Biochemist: The target is an immunoglobulin V-set domain-containing protein from Prolemur simus.

Target sequence: MEPPSAPPHRGRVPWQGLLLTVSLVTFWNPPATAQLTMESVPPNAVEGKDVLLLIHNLPQDALGYNWYRGDKVDSSHRIVSYVTGTQVNTTGPAYSGRETIYPNGSLLFQNVTLNDAGHYTLHLIKADLQNEEVTGQFRVYRGSSTEILWASLLQPI

Starting binder: DEEIRRMIREIRRLARESKRMIEETAREKDKKEKERKKKEVYRMLRRLVRAYRRLLIYLLLRRGMEGLARAVLRDYRRTMAEYIHMVLQL

All structures and binding effects here come from a computer model rather than from measurement.

What does R70->H/H85->I/L88->T do to the binder?

Structural biologist: In helix 3, R70 has no steady partner, H85 touches target T90, and L88 nestles among target G64, Y65, N66, S81 and I125, with a backbone hydrogen bond to N66. The design is predicted to bind far more weakly and has no reliable pose. I suspect the small, polar threonine cannot fill leucine's place, though any of the mutations could contribute.

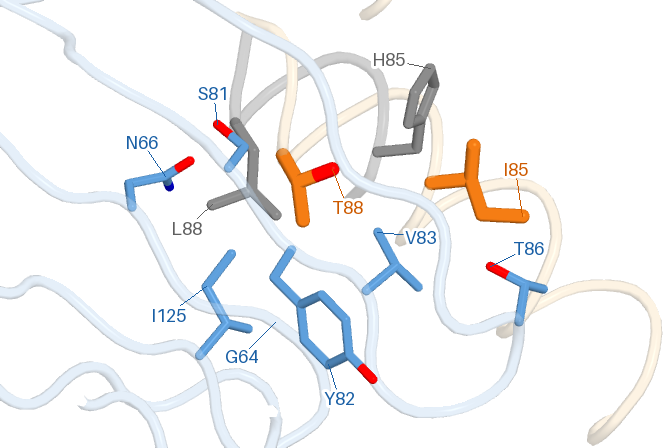
L88->T and H85->I near target N66, V83 and I125, with old side chains gray, new ones orange and target residues blue. Only one of the repeated predictions is pictured each time, with dashes for its possible hydrogen bonds; the text goes by what most predictions agree on, which may be fewer bonds.

Biochemist: What about R53->M/A81->V?

Structural biologist: R53, in helix 2, lies against target W28, while A81, in helix 3, grazes target V83 and T86. The pair underperforms in silico. Yet M53 reaches target L24, F27 and W28, V81 meets target T86, and binder R50 picks up W28. These added contacts don't explain the loss.

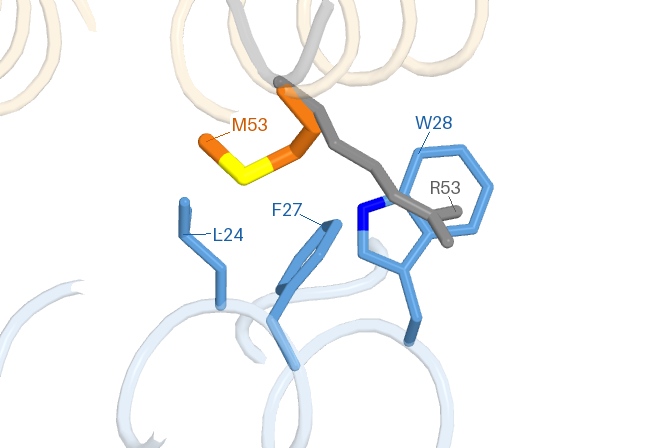
R53->M beside target L24, F27 and W28.

Biochemist: And V49->A?

Structural biologist: V49, in helix 2, rests on target L129. Shortening it is predicted to impair binding. The alanine touches target F27 instead, which probably fails to make up for the lost hydrophobic contact between valine and leucine.

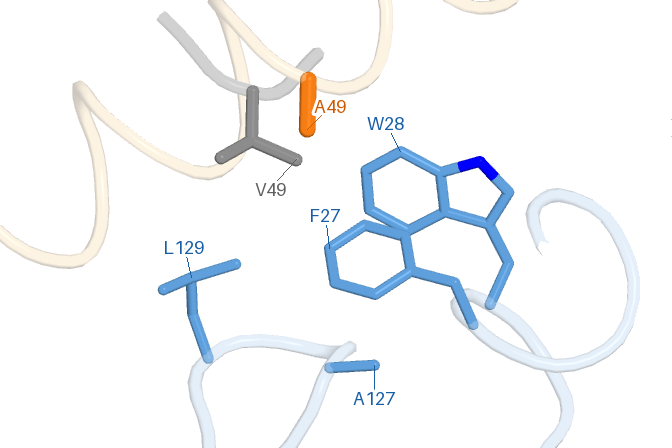
V49->A with target F27, W28 and L129.

Biochemist: How does R53->I fare?

Structural biologist: This replaces the arginine lying against target W28. It outperforms the start in silico and becomes the working design. I53 only brushes target L24, and the pose shifts, so the benefit may come from how the whole binder sits.

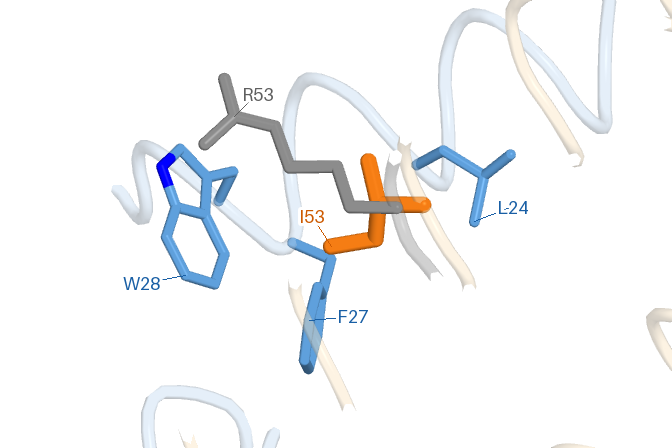
R53->I near target L24, F27 and W28.

Biochemist: What happens with Q89->Y?

Structural biologist: Q89, at the end of helix 3, hydrogen-bonds to target R78. The mutant is far inferior by the score, and the model cannot place it with confidence. A rigid aromatic ring may be unable to reproduce the flexible glutamine's polar contact.

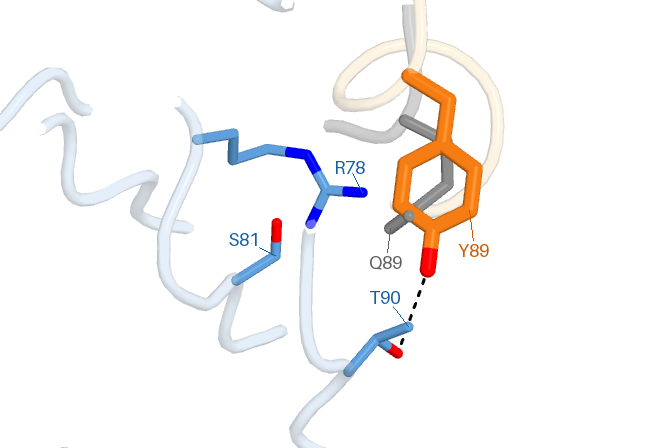
Q89->Y with target R78, S81 and T90.

Biochemist: And R63->Q/A81->K/L88->Y?

Structural biologist: Loop residue R63 skims target G11, A81 grazes target V83 and T86, and L88 fills the site around target Y65, N66 and I125. Predicted binding is much weaker, with no dependable pose. Tyrosine may be too bulky for the leucine's site, but its effect can't be separated from the others.

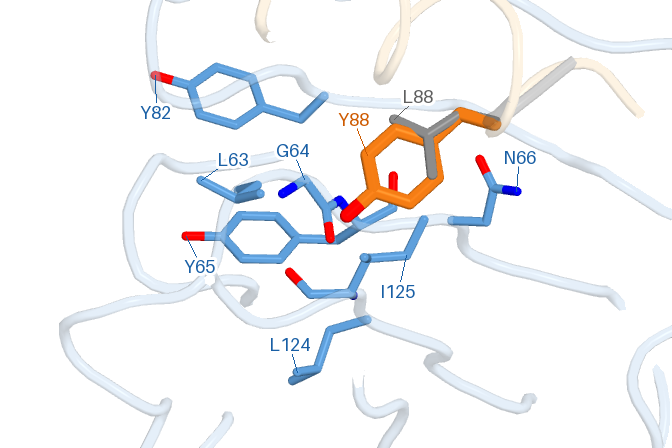
L88->Y laid onto the earlier design's pose, among target G64, Y65, N66 and I125.

Biochemist: What does Y42->F do?

Structural biologist: Y42, in helix 2, contacts target I125, L129 and N131, and hydrogen-bonds to N131. Predicted binding hardly changes, and the tyrosine stays. Phenylalanine retains only the I125 contact, suggesting that the ring matters more than the hydrogen bond.

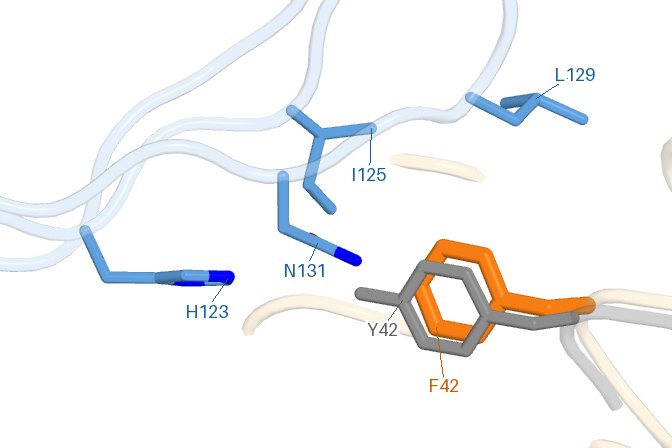
Y42->F beside target I125, L129 and N131.

Biochemist: How about A81->N/H85->A?

Structural biologist: A81 lightly touches target V83 and T86, and H85 leans on target T90. This pair is predicted to bind more tightly, and both mutations are carried forward. N81 settles against target G85 and T86, A85 just reaches target V83, and binder Q89 gains a hydrogen bond to target S81. Asparagine may suit that polar target loop while alanine makes room for the helix, but this design doesn't separate the two.

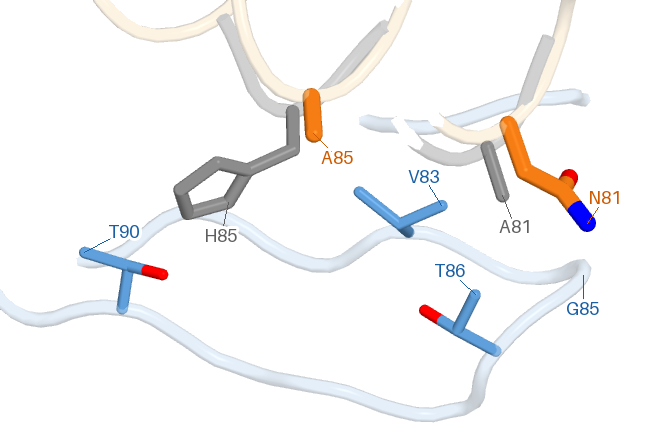
A81->N and H85->A with target V83, G85, T86 and T90.

Biochemist: Then what about N81->L?

Structural biologist: N81 sits against target G85 and T86. Leucine there is predicted to impair binding greatly. It touches the same residues, but binder L45 loses target L129 and binder L88 loses target S81. A similarly sized hydrophobic side chain seems a poor substitute for the amide, perhaps because it disturbs the fit elsewhere.

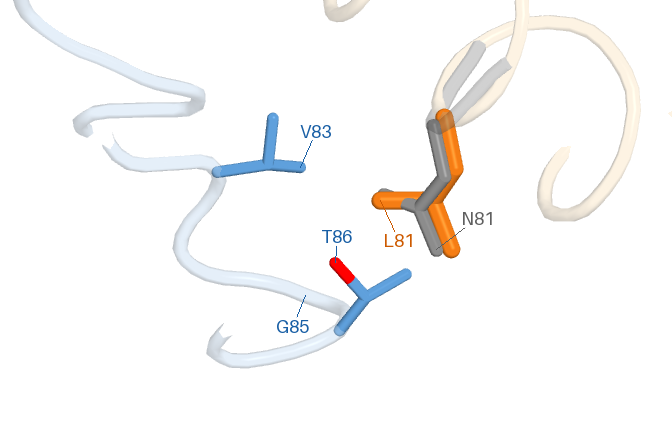
N81->L near target V83, G85 and T86.

Biochemist: What comes of L61->E/R63->E/T79->I?

Structural biologist: These lie in helix 2, the following loop and helix 3, and none has a steady target contact in the working design. The combination is superior by the score, so all three are kept. The new residues make no steady contacts either, leaving the gain unexplained. Reducing the binder's positive charge might help, but that is conjecture.

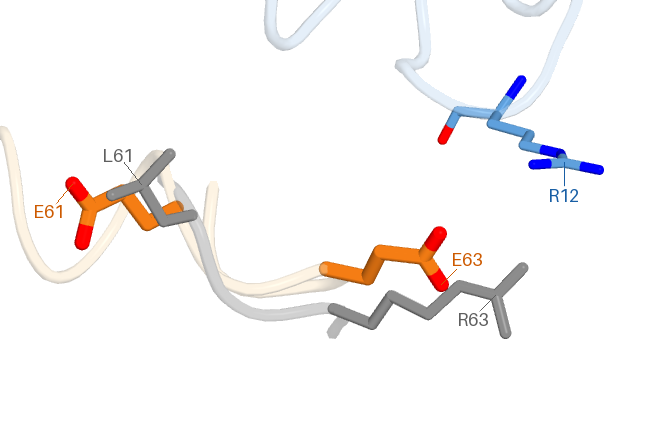
R63->E and L61->E with target R12.

Biochemist: And R20->A/L60->A?

Structural biologist: R20, in helix 1, has no lasting contact with the target, whereas L60, in helix 2, rests on target L20 and T21. The design performs about equally in silico and isn't adopted. A60 barely reaches T21, so the leucine's packing on that target helix appears dispensable.

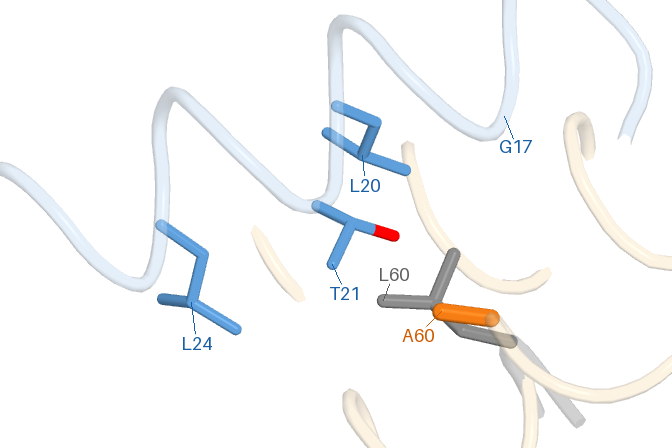
L60->A beside target G17, L20, T21 and L24.

Biochemist: What does the reversal I53->R do?

Structural biologist: In the current working design, I53 lies against target W28. Restoring arginine leaves predicted binding about level, and isoleucine stays. R53 also touches W28, as binder L56 and Y76 now do. Isoleucine's earlier advantage may therefore depend on the surrounding sequence.

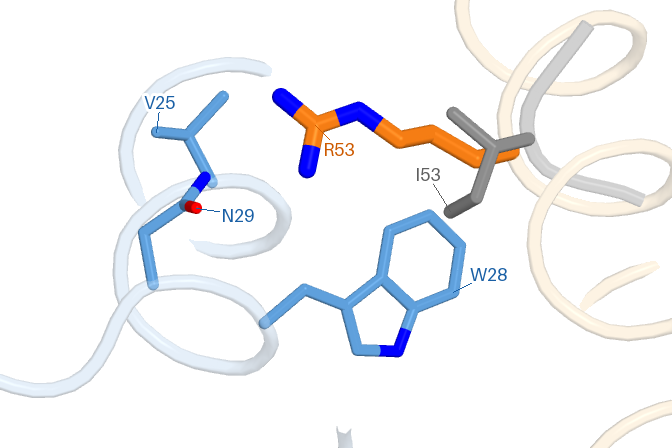
I53->R with target V25, W28 and N29.

Biochemist: And the combination I53->R/E82->K?

Structural biologist: I53 contacts target W28, while E82, in helix 3, has no regular partner. The result is roughly a tie by the score, so neither is kept. R53 holds W28, and K82 stays free of steady contacts. Binder V49 gains target L129 and binder Y76 gains W28, while binder Y42 loses its hydrogen bond to target N131. These changes may offset one another.

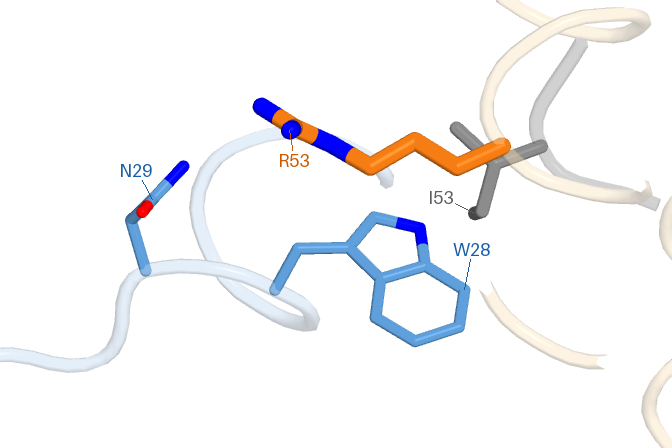
I53->R beside target W28 and N29.

Biochemist: How does R12->I/I53->R/N81->A compare?

Structural biologist: Binder R12, in helix 1, makes no steady contact, I53 touches target W28, and N81 now lies against target V83, G85 and T86. This design is predicted to bind more weakly. I12 remains unengaged, R53 and binder L56 contact W28, and A81 only grazes V83 and T86. Since I53->R alone is neutral, losing the asparagine is the likeliest cause, although R12->I isn't excluded.

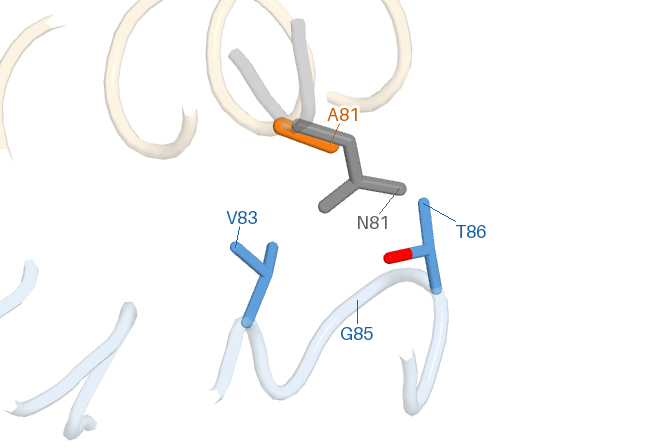
N81->A with target V83, G85 and T86.

Biochemist: What about L60->W/N81->T?

Structural biologist: L60 meets target L20 and T21, and N81 meets target V83, G85 and T86. The pair underperforms badly in silico. W60 merely brushes target V13, and T81 keeps only a light touch on the asparagine's partners. Tryptophan may be too large, or branched threonine may fit the loop poorly, or both.

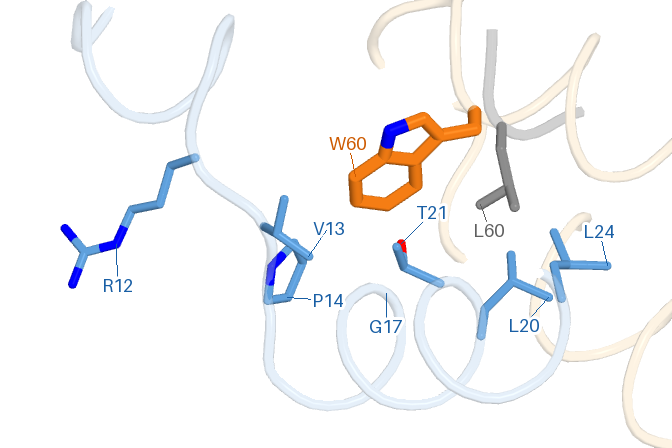
L60->W near target V13, G17, L20 and T21.

Biochemist: And L90->P?

Structural biologist: L90, the binder's C-terminal residue, just reaches target S75. Proline is predicted to weaken binding sharply, and no convincing pose emerges. So faint a contact hardly explains that. Proline lacks a backbone NH and may distort the end of the helix carrying binder L88 and Q89.

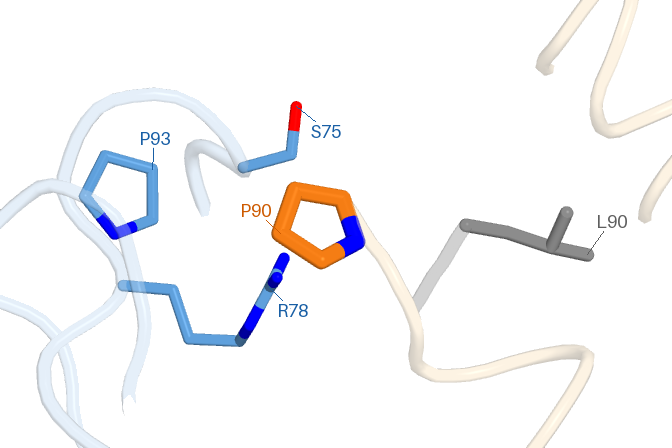
L90->P laid onto the earlier design's pose, near target S75, R78 and P93.

Biochemist: What does L60->A do alone?

Structural biologist: It removes the leucine resting on target L20 and T21. Predicted binding is essentially unchanged, and L60 is retained. Alanine only skims target G17 and T21, again suggesting that this contact contributes little.

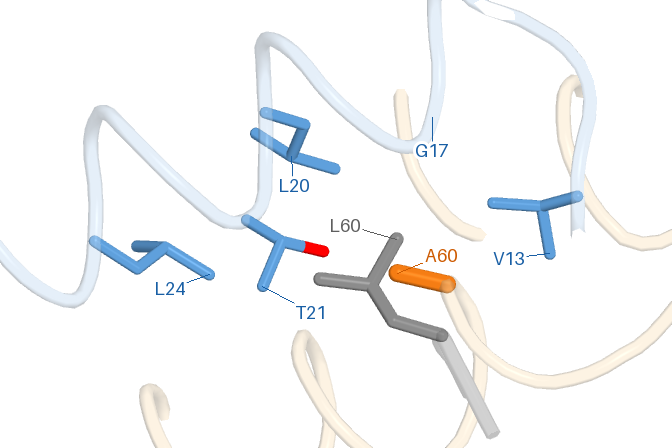
L60->A with target G17, L20 and T21.

Biochemist: How about E66->R?

Structural biologist: E66, early in helix 3, makes glancing contact with target P14. The charge reversal makes little difference by the score and isn't kept. Arginine lies more fully against P14, but that contact apparently adds little.

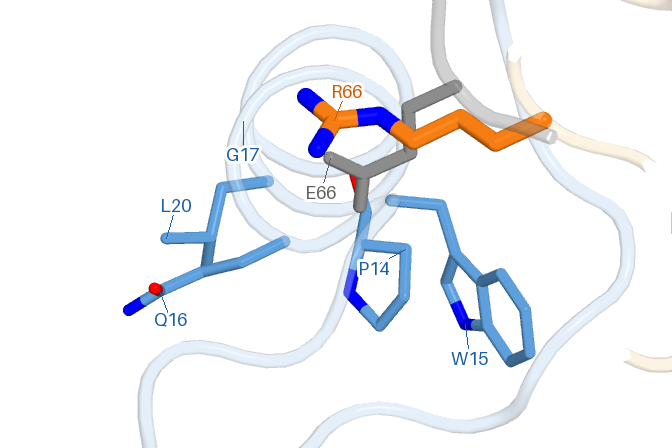
E66->R beside target P14, W15 and Q16.

Biochemist: Which design is best overall?

Structural biologist: The one carrying R53->I/L61->E/R63->E/T79->I/A81->N/H85->A. It is predicted to bind far more tightly than the start, and its interface is modelled with confidence.

Final binder: DEEIRRMIREIRRLARESKRMIEETAREKDKKEKERKKKEVYRMLRRLVRAYIRLLIYLLEREGMEGLARAVLRDYRRIMNEYIAMVLQL

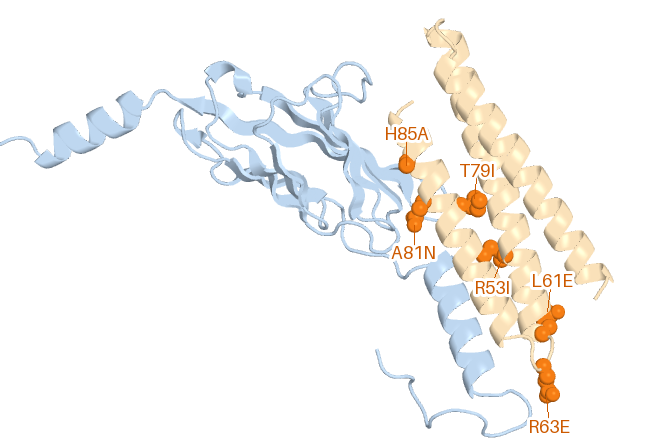
The whole final complex, with the target pale blue, the binder pale orange and side chains that differ from the start as orange spheres.

Biochemist: So what does this target want from a binder?

Structural biologist: On helix 3, the predictions favor asparagine at 81 against target V83, G85 and T86, together with alanine at 85. They also favor leucine at 88 in the site around target Y65, N66 and I125, and glutamine at 89 hydrogen-bonding to target R78 and S81. Binder I84 adds hydrophobic contact with target L63 and I125, though no design varies it.

On helix 2, they favor an aromatic ring at 42 against target I125, and valine over alanine at 49. Binder V49 and I53 meet target W28, although arginine serves about equally at 53 in the final sequence. Position 60 tolerates alanine, and 66 takes either charge. Glutamates at 61 and 63 with isoleucine at 79 help as a group, without steady contacts.

The clearest things to avoid are leucine at 81, tyrosine at 89 and proline at 90. Threonine or tyrosine at 88, tryptophan at 60 and the other replacements at 81 also look unfavorable, though that evidence comes only from combined mutations.